Mutation trials on a minibinder against a CoA-binding domain-containing protein

The starting design was a 64-residue minibinder that sat against its target, a CoA-binding domain-containing protein, mainly through one strand and one helix.

Target sequence: MSILVNKFSKIIVQGFTGKEGSFHSKKMISYGTPIIGGVTPGKGGKTHLGKPVFNTVEEAVKKLNANVSIIFVPPMFAYDAIIESIDSGIKIIVCITEGIPISDMLKIKNYINFKKK

Starting binder sequence: DVIEYKSERYAGEYLPQIALRYLEENSEKFPDDDIIIALVERTPKGVKLRILTSSGKEYTVYLN

This is the structural model for those sequences.
Amino acid sequence: MSILVNKFSKIIVQGFTGKEGSFHSKKMISYGTPIIGGVTPGKGGKTHLGKPVFNTVEEAVKKLNANVSIIFVPPMFAYDAIIESIDSGIKIIVCITEGIPISDMLKIKNYINFKKK
Amino acid sequence: DVIEYKSERYAGEYLPQIALRYLEENSEKFPDDDIIIALVERTPKGVKLRILTSSGKEYTVYLN
């Protein structure tokens, strides 16, 4: 399965130990997706599905050199999760959360345009 | 805005894998240092990808 994500082979999951994050990460791992860790605030230092858990995306990037984040947090937290990944140096963010408020979508657009030099 | 429709079927794959596959297969569309946000959802028309980039481009792709 290296062809699909060869240059994006260091994937973390935000919302990793939650119900949706656990269920979907188990399927992704069995499919061969290179999940190397996850982020759940307050659970840093634990192991989940055989992968290390961190309190923040920044810690996961520093420790694992993660370059892709997949987000399974509830819609009211999706904006903050996306911004955290951007601020931590993640270049590829895949957000599965549906129902993100329109105002939050506008804020995301403005934020990534601000990061453009 | 750039709107792109694909009728290519991604049956049998999970939503995150669909998004990652699309980004890898279409990587030539994105500047090397771009920040890419892919928002993935199911709709009555199929899987919808809304892609926002730090270069200011926005793509909407429907996959079935």
């Amino acid at each position: 399965m290296s062809i699909l994500v060869n240059k994006f082979s260091k994937i973390i999951v935000q919302g990793f130990t939650g119900k949706e994050g656990s269920f979907h990460s188990k399927k992704m791992i069995s499919y061969g997706t290179p999940i190397i860790g996850g982020v759940t605030p307050g659970k840093g230092g634990k192991t989940h599905l055989g992968k290390p858990v961190f309190n923040t995306v920044e810690e996961a990037v520093k420790k694992l050199n993660a370059n892709v984040s997949i987000i399974f947090v509830p819609p009211m937290f999706a904006y903050d999760a996306i911004i955290e990944s951007i601020d931590s140096g993640i270049k590829i963010i895949v957000c599965i959360t549906e129902g993100i408020p329109i105002s939050d979508m506008l804020k995301i657009k403005n934020y990534i345009n601000f990061k453009k030099k | 805005d750039v709107i792109e429709y694909k009728s290519e079927r991604y049956a049998g794959e999970y939503l995150p894998q669909i998004a990652l596959r699309y980004l890898e297969e279409n990587s030539e569309k994105f500047p090397d240092d771009d920040i890419i946000i892919a928002l993935v959802e199911r709709t009555p028309k199929g899987v919808k990808l809304r892609i926002l980039t730090s270069s200011g481009k926005e793509y909407t792709v429907y996959l079935n």

The binder's second strand paired with the target backbone, Ile36, Ala38 and Val40 hydrogen-bonding along target Lys91, Ile93 and Cys95. Between them, binder Ile37 and Leu39 reached toward target Ile112 and Met105. On the binder's helix, Pro16 rested against target Met28, Ile70 and Ile96, and Gln17 hydrogen-bonded to target Thr33. Binder Glu58 formed a salt bridge with target Lys109.

All structures and binding outcomes here came from computational prediction, not from measurement. Each trial placed mutations in the best binder so far, the incumbent, and was compared with it.

Trial 1. Gln17Gly/Thr53Phe was expected to be a weaker binder than the starting design. Glycine in the helix gave up the hydrogen bond to target Thr33 and the contact with target Tyr31, while binder Phe53 only grazed target Ile112. The lost polar anchor was a plausible cause, and glycine also tends to destabilize helices.

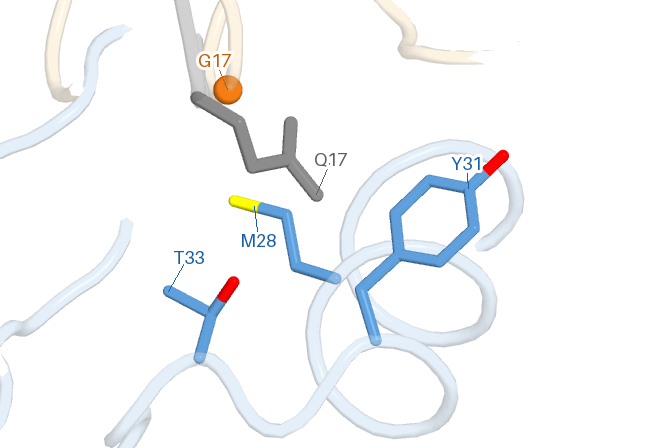
Gln17Gly beside target Met28, Tyr31 and Thr33, with the old side chain gray, the new one orange and target residues blue. Here and below, any dashes link polar atoms that lie close in one sampled model; the discussion ignores those that don't recur across predictions.

Trial 2. Ile37Leu/Leu52Phe/Ser54Trp left predicted binding about the same, and the starting design stayed. Binder Leu37 traded target Ile112 for Ile82, Phe52 settled against target Met105 and Lys109, and Trp54 reached target Lys115 and Lys116. Binder Ile36, however, lost its backbone bond to target Lys91, so gains and losses may have cancelled.

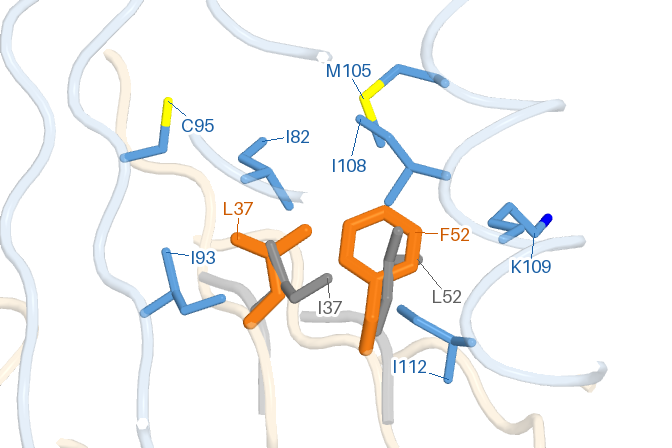
Ile37Leu and Leu52Phe among target Ile82, Ile93, Met105, Lys109 and Ile112.

Trial 3. With Leu20Ile/Leu23Tyr/Gly56Thr, a much weaker binder was expected. The contacts did not explain it: binder Tyr23 leaned more firmly on target Ile92, and the other positions remained marginal. A beta-branched residue in the helix, or the loss of a flexible glycine, may have strained the binder's fold.

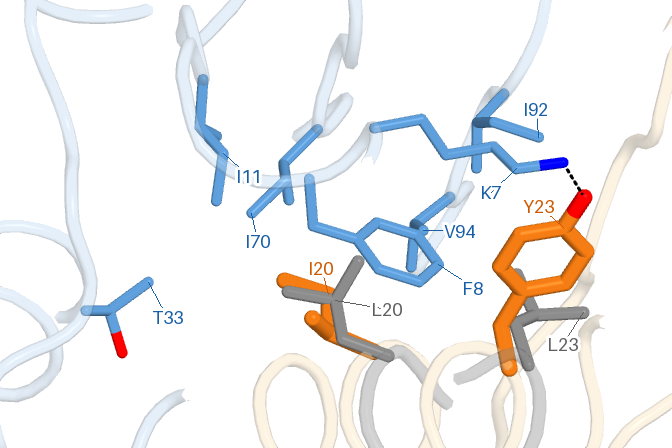
Leu20Ile and Leu23Tyr near target Ile11, Ile70, Ile92 and Val94.

Trial 4. Glu24Gln/Ile36Phe/Leu39Val was expected to bind more weakly. Binder Gln24 picked up target Phe8, but Phe36, though still paired through its backbone, lost target Ile92, and the shorter Val39 kept target Met105 while losing Cys95. Poorer side-chain packing along the strand was a likely contributor.

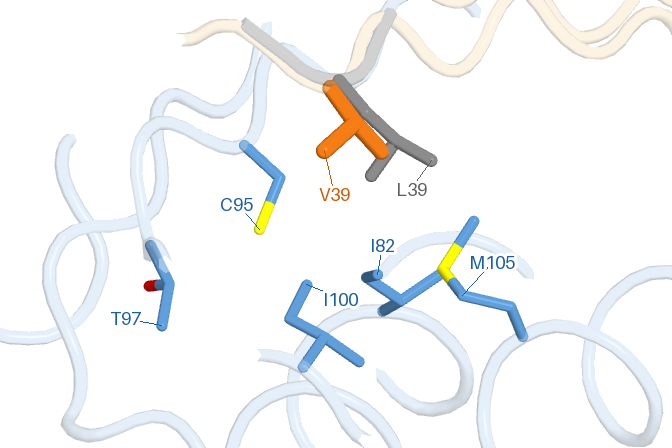
Leu39Val with target Ile82, Cys95, Ile100 and Met105.

Trial 5. Tyr14Thr/Ile37Val was expected to be a stronger binder and became the incumbent. Binder loop residue 14 exchanged its hydrogen bond to target His24 for contact with target Lys27. Val37 kept target Ile93 and met Ile82 and Ile108 in place of Ile112, which binder Ile35 took up. Binder Val40 added a backbone bond to target Thr97. The smaller valine may have seated the strand better, although neither mutation was tested alone.

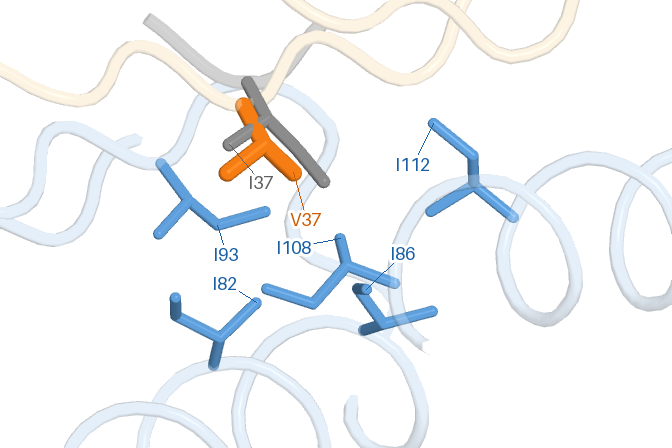
Ile37Val among target Ile82, Ile93, Ile108 and Ile112.

Trial 6. Leu20Ser/Leu52Lys lowered the expected affinity relative to the new incumbent. Binder Leu20 had lain against target Phe8 and Val94, whereas serine reached only target Val5. Lys52 left target Met105 and Ile108 for the like-charged Lys109. Both mutations put polar groups where hydrophobic ones had fitted, which probably accounted for the decline.

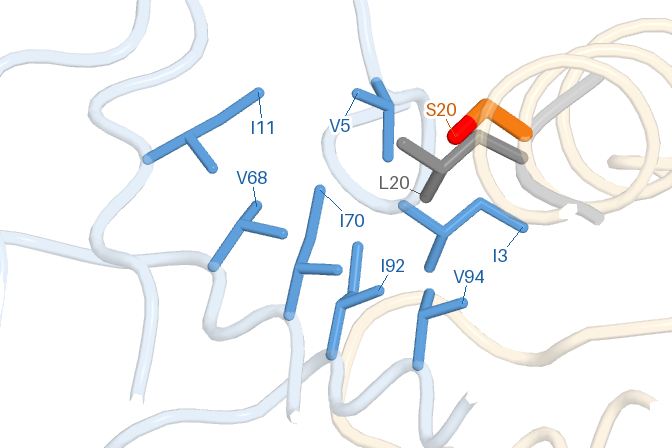
Leu20Ser near target Val5, Ile11, Ile70 and Val94.

Trial 7. Glu41Asp/Glu58Pro was expected to be neither a stronger nor a weaker binder, and was not kept. Binder Asp41 made firmer contact with target Glu98. Pro58 stayed against target Lys109 without the salt bridge, while binder Thr53 gained a backbone hydrogen bond to that lysine. The bridge thus appeared dispensable in this combination.

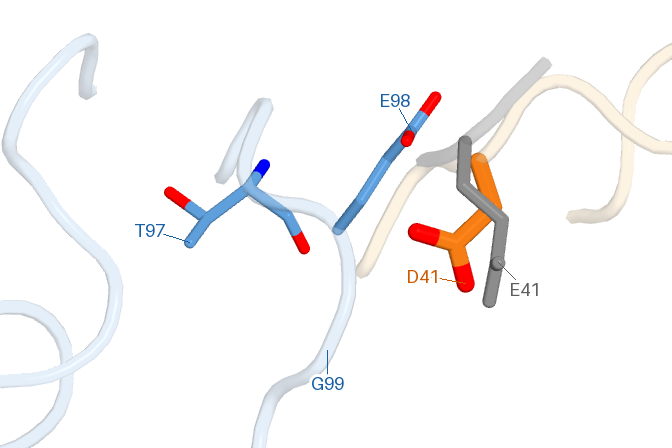
Glu41Asp beside target Thr97, Glu98 and Gly99.

Trial 8. For Glu13Asn/Leu20Phe/Ile36Met, the prediction was a weaker binder. Binder Phe20 spread across target Val5, Ile11, Val68, Ile70 and Val94, Met36 preserved the strand pairing, and Asn13 lost a faint contact with target Tyr31. Meanwhile, the binder's hydrogen bonds to target Thr33 and Thr97 disappeared. The larger ring may have filled its patch at the expense of neighboring interactions.

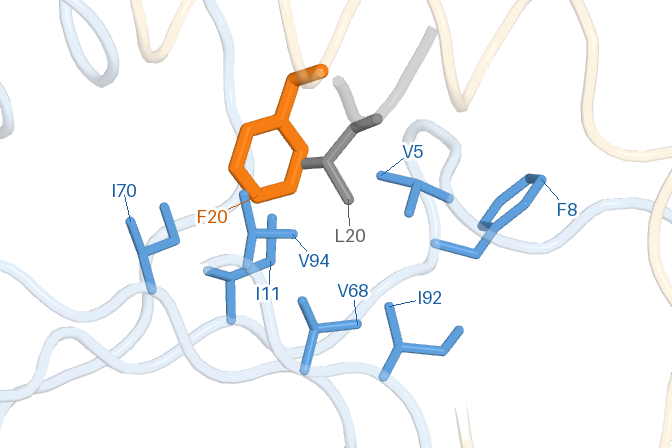
Leu20Phe against target Val5, Ile11, Val68, Ile70 and Val94.

Trial 9. Glu13Gln/Gln17Met/Leu23Lys was also expected to be a weaker binder. Binder Gln13 remained peripheral, and Lys23 lay against target Ile92. Met17 touched target Met28 and Thr33 but lost Tyr31 and the hydrogen bond to Thr33, suggesting that nonpolar contact was a poor substitute there.

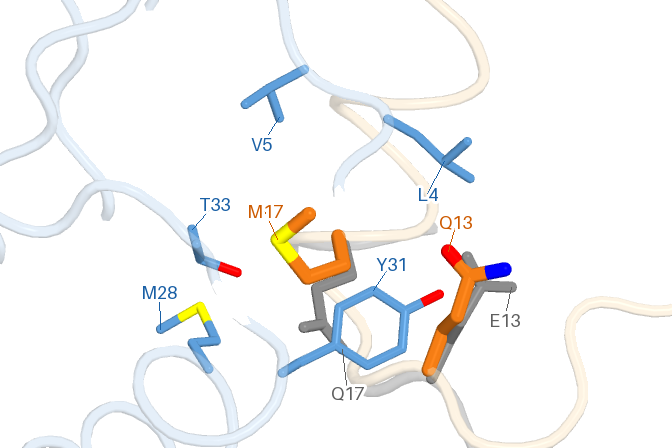
Gln17Met and Glu13Gln near target Met28, Tyr31 and Thr33.

Trial 10. Gln17Asp/Asp34Ser/Glu41Arg gave what was expected to be a stronger binder, and it replaced the incumbent. Binder Asp17 left target Met28 but kept Tyr31 and the Thr33 hydrogen bond. Ser34 surrendered a salt bridge to target Lys116. Arg41 came to rest against target Glu98, putting a positive charge where a negative one had been. That charge match may have helped, but no salt bridge appeared and no mutation was isolated.

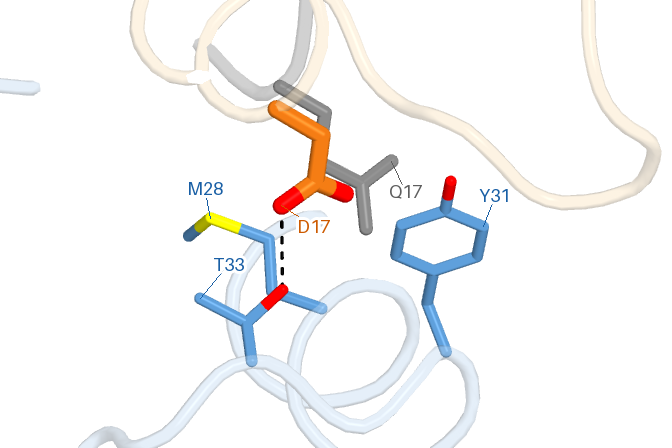
Gln17Asp with target Met28, Tyr31 and Thr33.

Trial 11. Asp17Gly/Leu39Tyr/Gly56Tyr was expected to bind less strongly than this incumbent. Binder Tyr39 added target Ile82 and Ile100 to its contacts, and Tyr56 lay against target Asn113 while keeping its backbone bond there. Gly17 lost both target Tyr31 and Thr33, a loss the added aromatic contacts apparently did not offset.

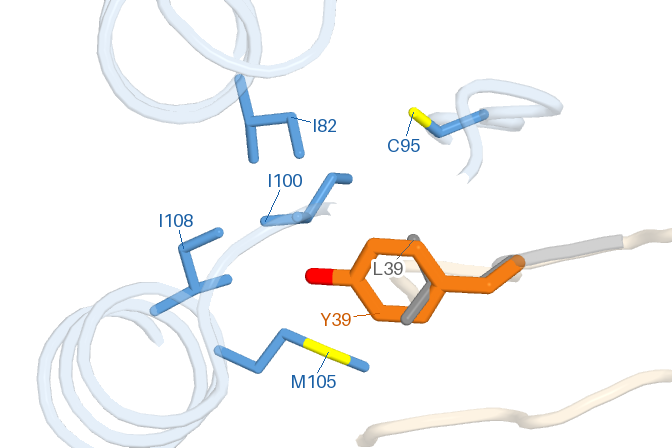
Leu39Tyr among target Ile82, Cys95, Ile100 and Met105.

Trial 12. From Glu13Leu/Phe30Ile/Val37Ile, a weaker binder was expected. Binder Leu13 still touched target Tyr31, but loop residue 30 lost its backbone bond and side-chain contact with target Ile3. Ile37 returned to target Ile93 and Ile112, leaving Ile82 and Ile108. Either the detached loop or the reversion could have been responsible.

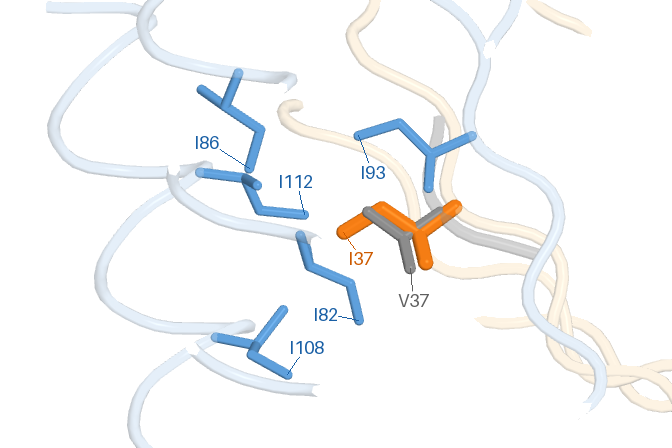
Val37Ile among target Ile82, Ile93, Ile108 and Ile112.

Trial 13. Thr53Phe/Ser54Trp reduced the predicted binding strength. Binder Phe53 merely brushed target Ile112, and Trp54 touched target Lys116 as serine had. The contacts offered no clear explanation, though both rings added bulk without finding a pocket.

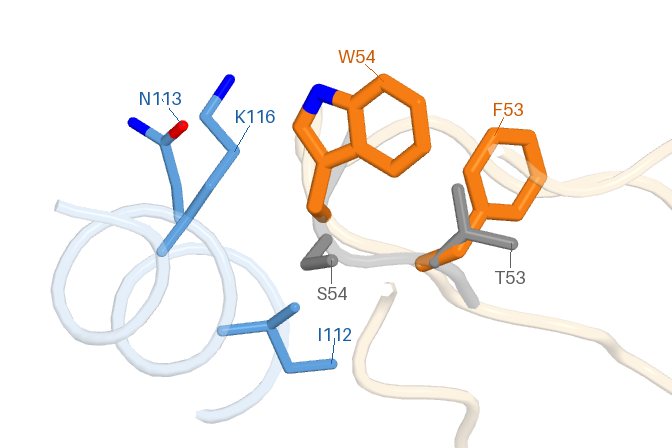
Ser54Trp and Thr53Phe near target Ile112, Asn113 and Lys116.

Trial 14. Asp17Ala/Ile35Ser/Ala38Val was expected to be a weaker binder. Binder Ala17 kept target Tyr31 but could not hydrogen-bond to Thr33, and Ser35 kept target Ile112 while losing Ile86 and Lys116. Val38 held its backbone pairing, so the other two mutations looked the likelier causes.

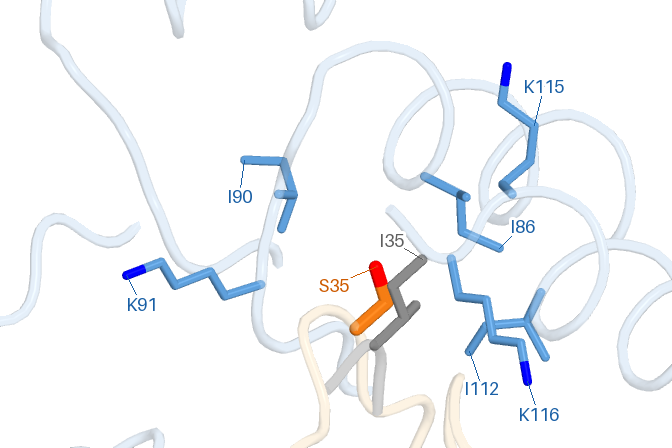
Ile35Ser near target Ile86, Ile112 and Lys116.

Trial 15. Weaker binding was expected of Pro31Leu/Ala38Gln/Glu58Ser. The binder shifted: Gln38 lost its backbone bonds to target Ile93 and Cys95 and touched Met105 instead, while binder Ile35 paired with target Lys91 and Ile93. Binder Leu31 drifted from the target's N-terminus, and Ser58 lost the salt bridge to target Lys109. A long polar side chain at position 38 may have disturbed the strand's register.

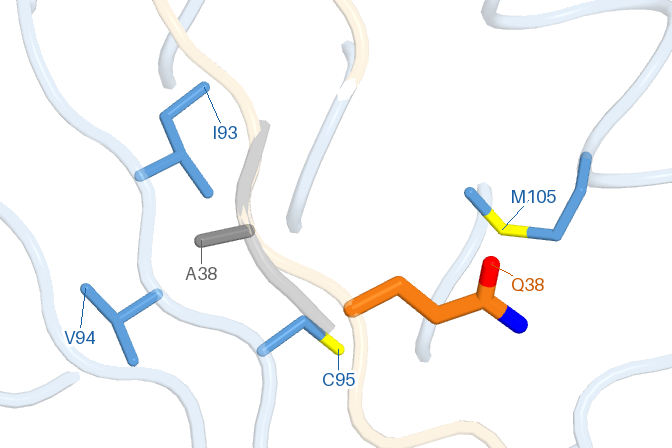
Ala38Gln with target Ile93, Val94, Cys95 and Met105.

Trial 16. Ser27Arg/Val40Phe yielded a design expected to be a weaker binder. Binder Arg27 exchanged a backbone hydrogen bond to target Ser2 for contact with target Leu4. Phe40 touched target Val94 as well as Ile96 but lost its backbone bond to Cys95, and binder Arg41 left target Glu98. The ring may have pried up the end of the strand.

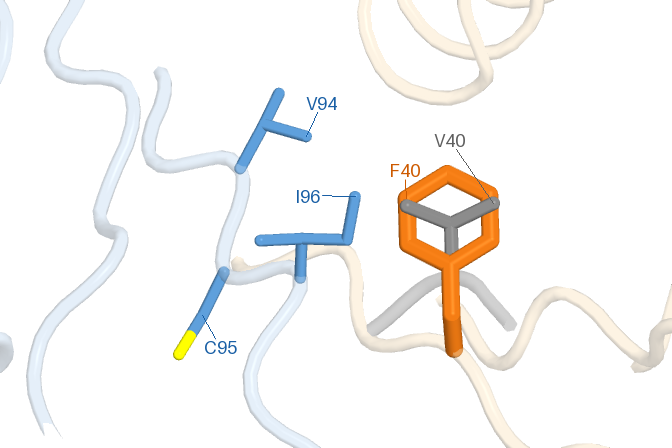
Val40Phe beside target Val94, Cys95 and Ile96.

Trial 17. Asp32Tyr/Ile35Asp/Thr53Trp was expected to be a far weaker binder. Binder Tyr32 abandoned target Met1 and Ser2, including a backbone bond, for Lys7. Asp35 formed a salt bridge with target Lys91 but lost Ile86, Ile112 and Lys116, and Trp53 stayed marginal. The new bridge seemed poor compensation for the lost hydrophobic cover and loop pairing.

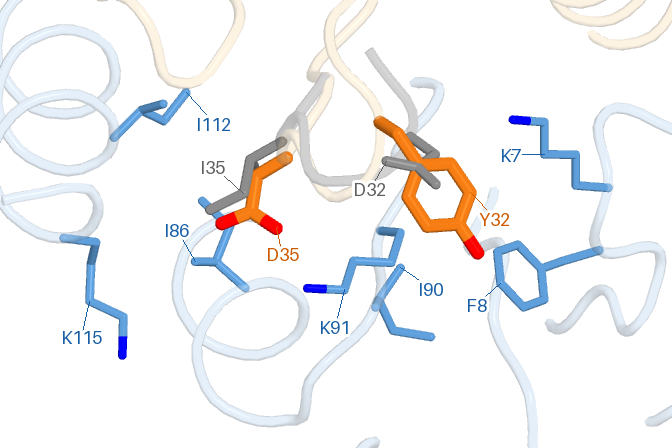
Ile35Asp and Asp32Tyr with target Lys7, Ile86, Lys91 and Ile112.

Trial 18. With Leu20Trp/Phe30Lys, expected affinity fell sharply. Binder Trp20 moved from target Val5 and Val94 to Ser9, Val68 and Ile92, and Lys30 lost hold of target Ile3. Tryptophan may have been too large for the leucine's site, but the released loop could have mattered as much.

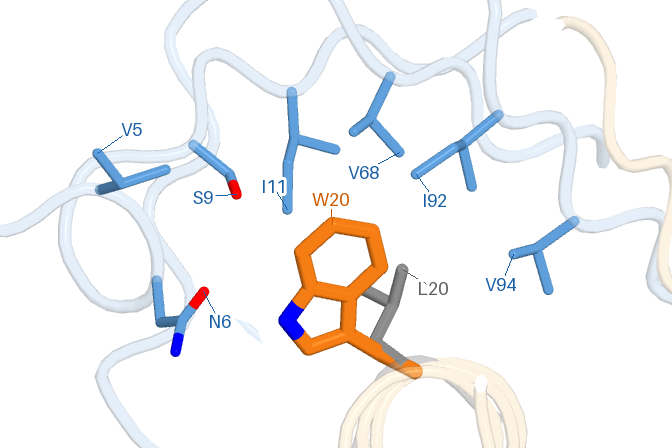
Leu20Trp among target Val5, Ser9, Val68, Ile92 and Val94.

Trial 19. Thr14Trp/Glu28Asp/Pro31Leu was expected to be a weaker binder. Binder Trp14 left target Lys27 and Met28 for Tyr31, which binder Glu13 no longer contacted. Asp28 and Leu31 lost faint contacts with the target's N-terminus. The large ring may have fitted poorly, or the loop may have needed proline's rigidity.

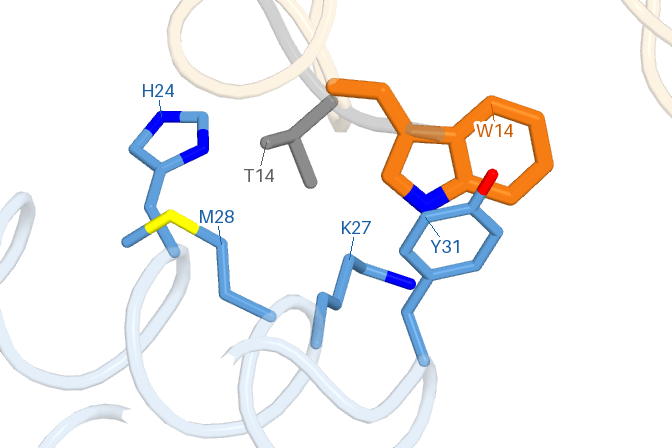
Thr14Trp near target His24, Lys27, Met28 and Tyr31.

The best design was that of trial 10, carrying Tyr14Thr/Gln17Asp/Asp34Ser/Ile37Val/Glu41Arg. It was expected to be a much stronger binder than the start, and its interface was modelled with confidence.

Final binder sequence: DVIEYKSERYAGETLPDIALRYLEENSEKFPDDSIIVALVRRTPKGVKLRILTSSGKEYTVYLN

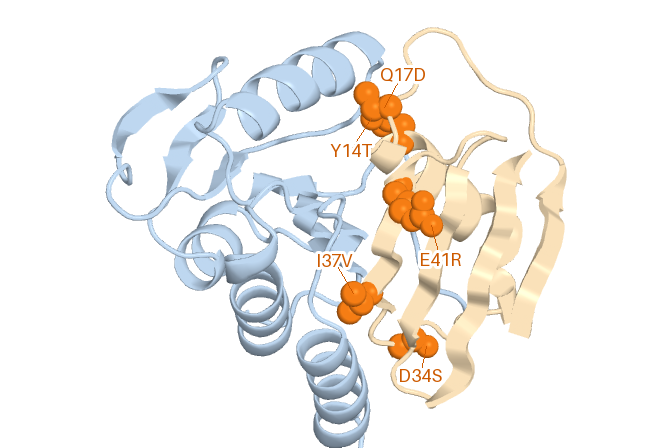
The final complex, with the target pale blue, the binder pale orange and side chains that differ from the start as orange spheres.

The predictions favored, above all, an intact strand pairing between binder positions 36, 38 and 40 and target Lys91, Ile93 and Cys95. Modest hydrophobic side chains suited this region: Ile35 against target Ile86 and Ile112, Val37 against target Ile82 and Ile108, a small Ala38, Leu39 against target Met105, and Val40 against target Ile96. Along the binder's helix, they favored a hydrogen-bonding residue at position 17 for target Thr33, and leucine at 20 against target Val5 and Val94. Pro16, never varied, held its place against target Met28, Ile70 and Ile96. Binder Phe30 and Asp32 secured the target's N-terminus, and the improved designs brought in a compact Thr14 and a positive Arg41 near target Glu98.

Because mutations came in groups, each preference remained an inference. The predictions disfavored designs that lost the Thr33 hydrogen bond, put polar side chains at binder positions 35, 38 or 52, replaced Leu20 or Phe30, or added aromatic bulk at 14, 40 or 53. Extra side-chain contact did not improve predicted binding when it came at the cost of the backbone pairing.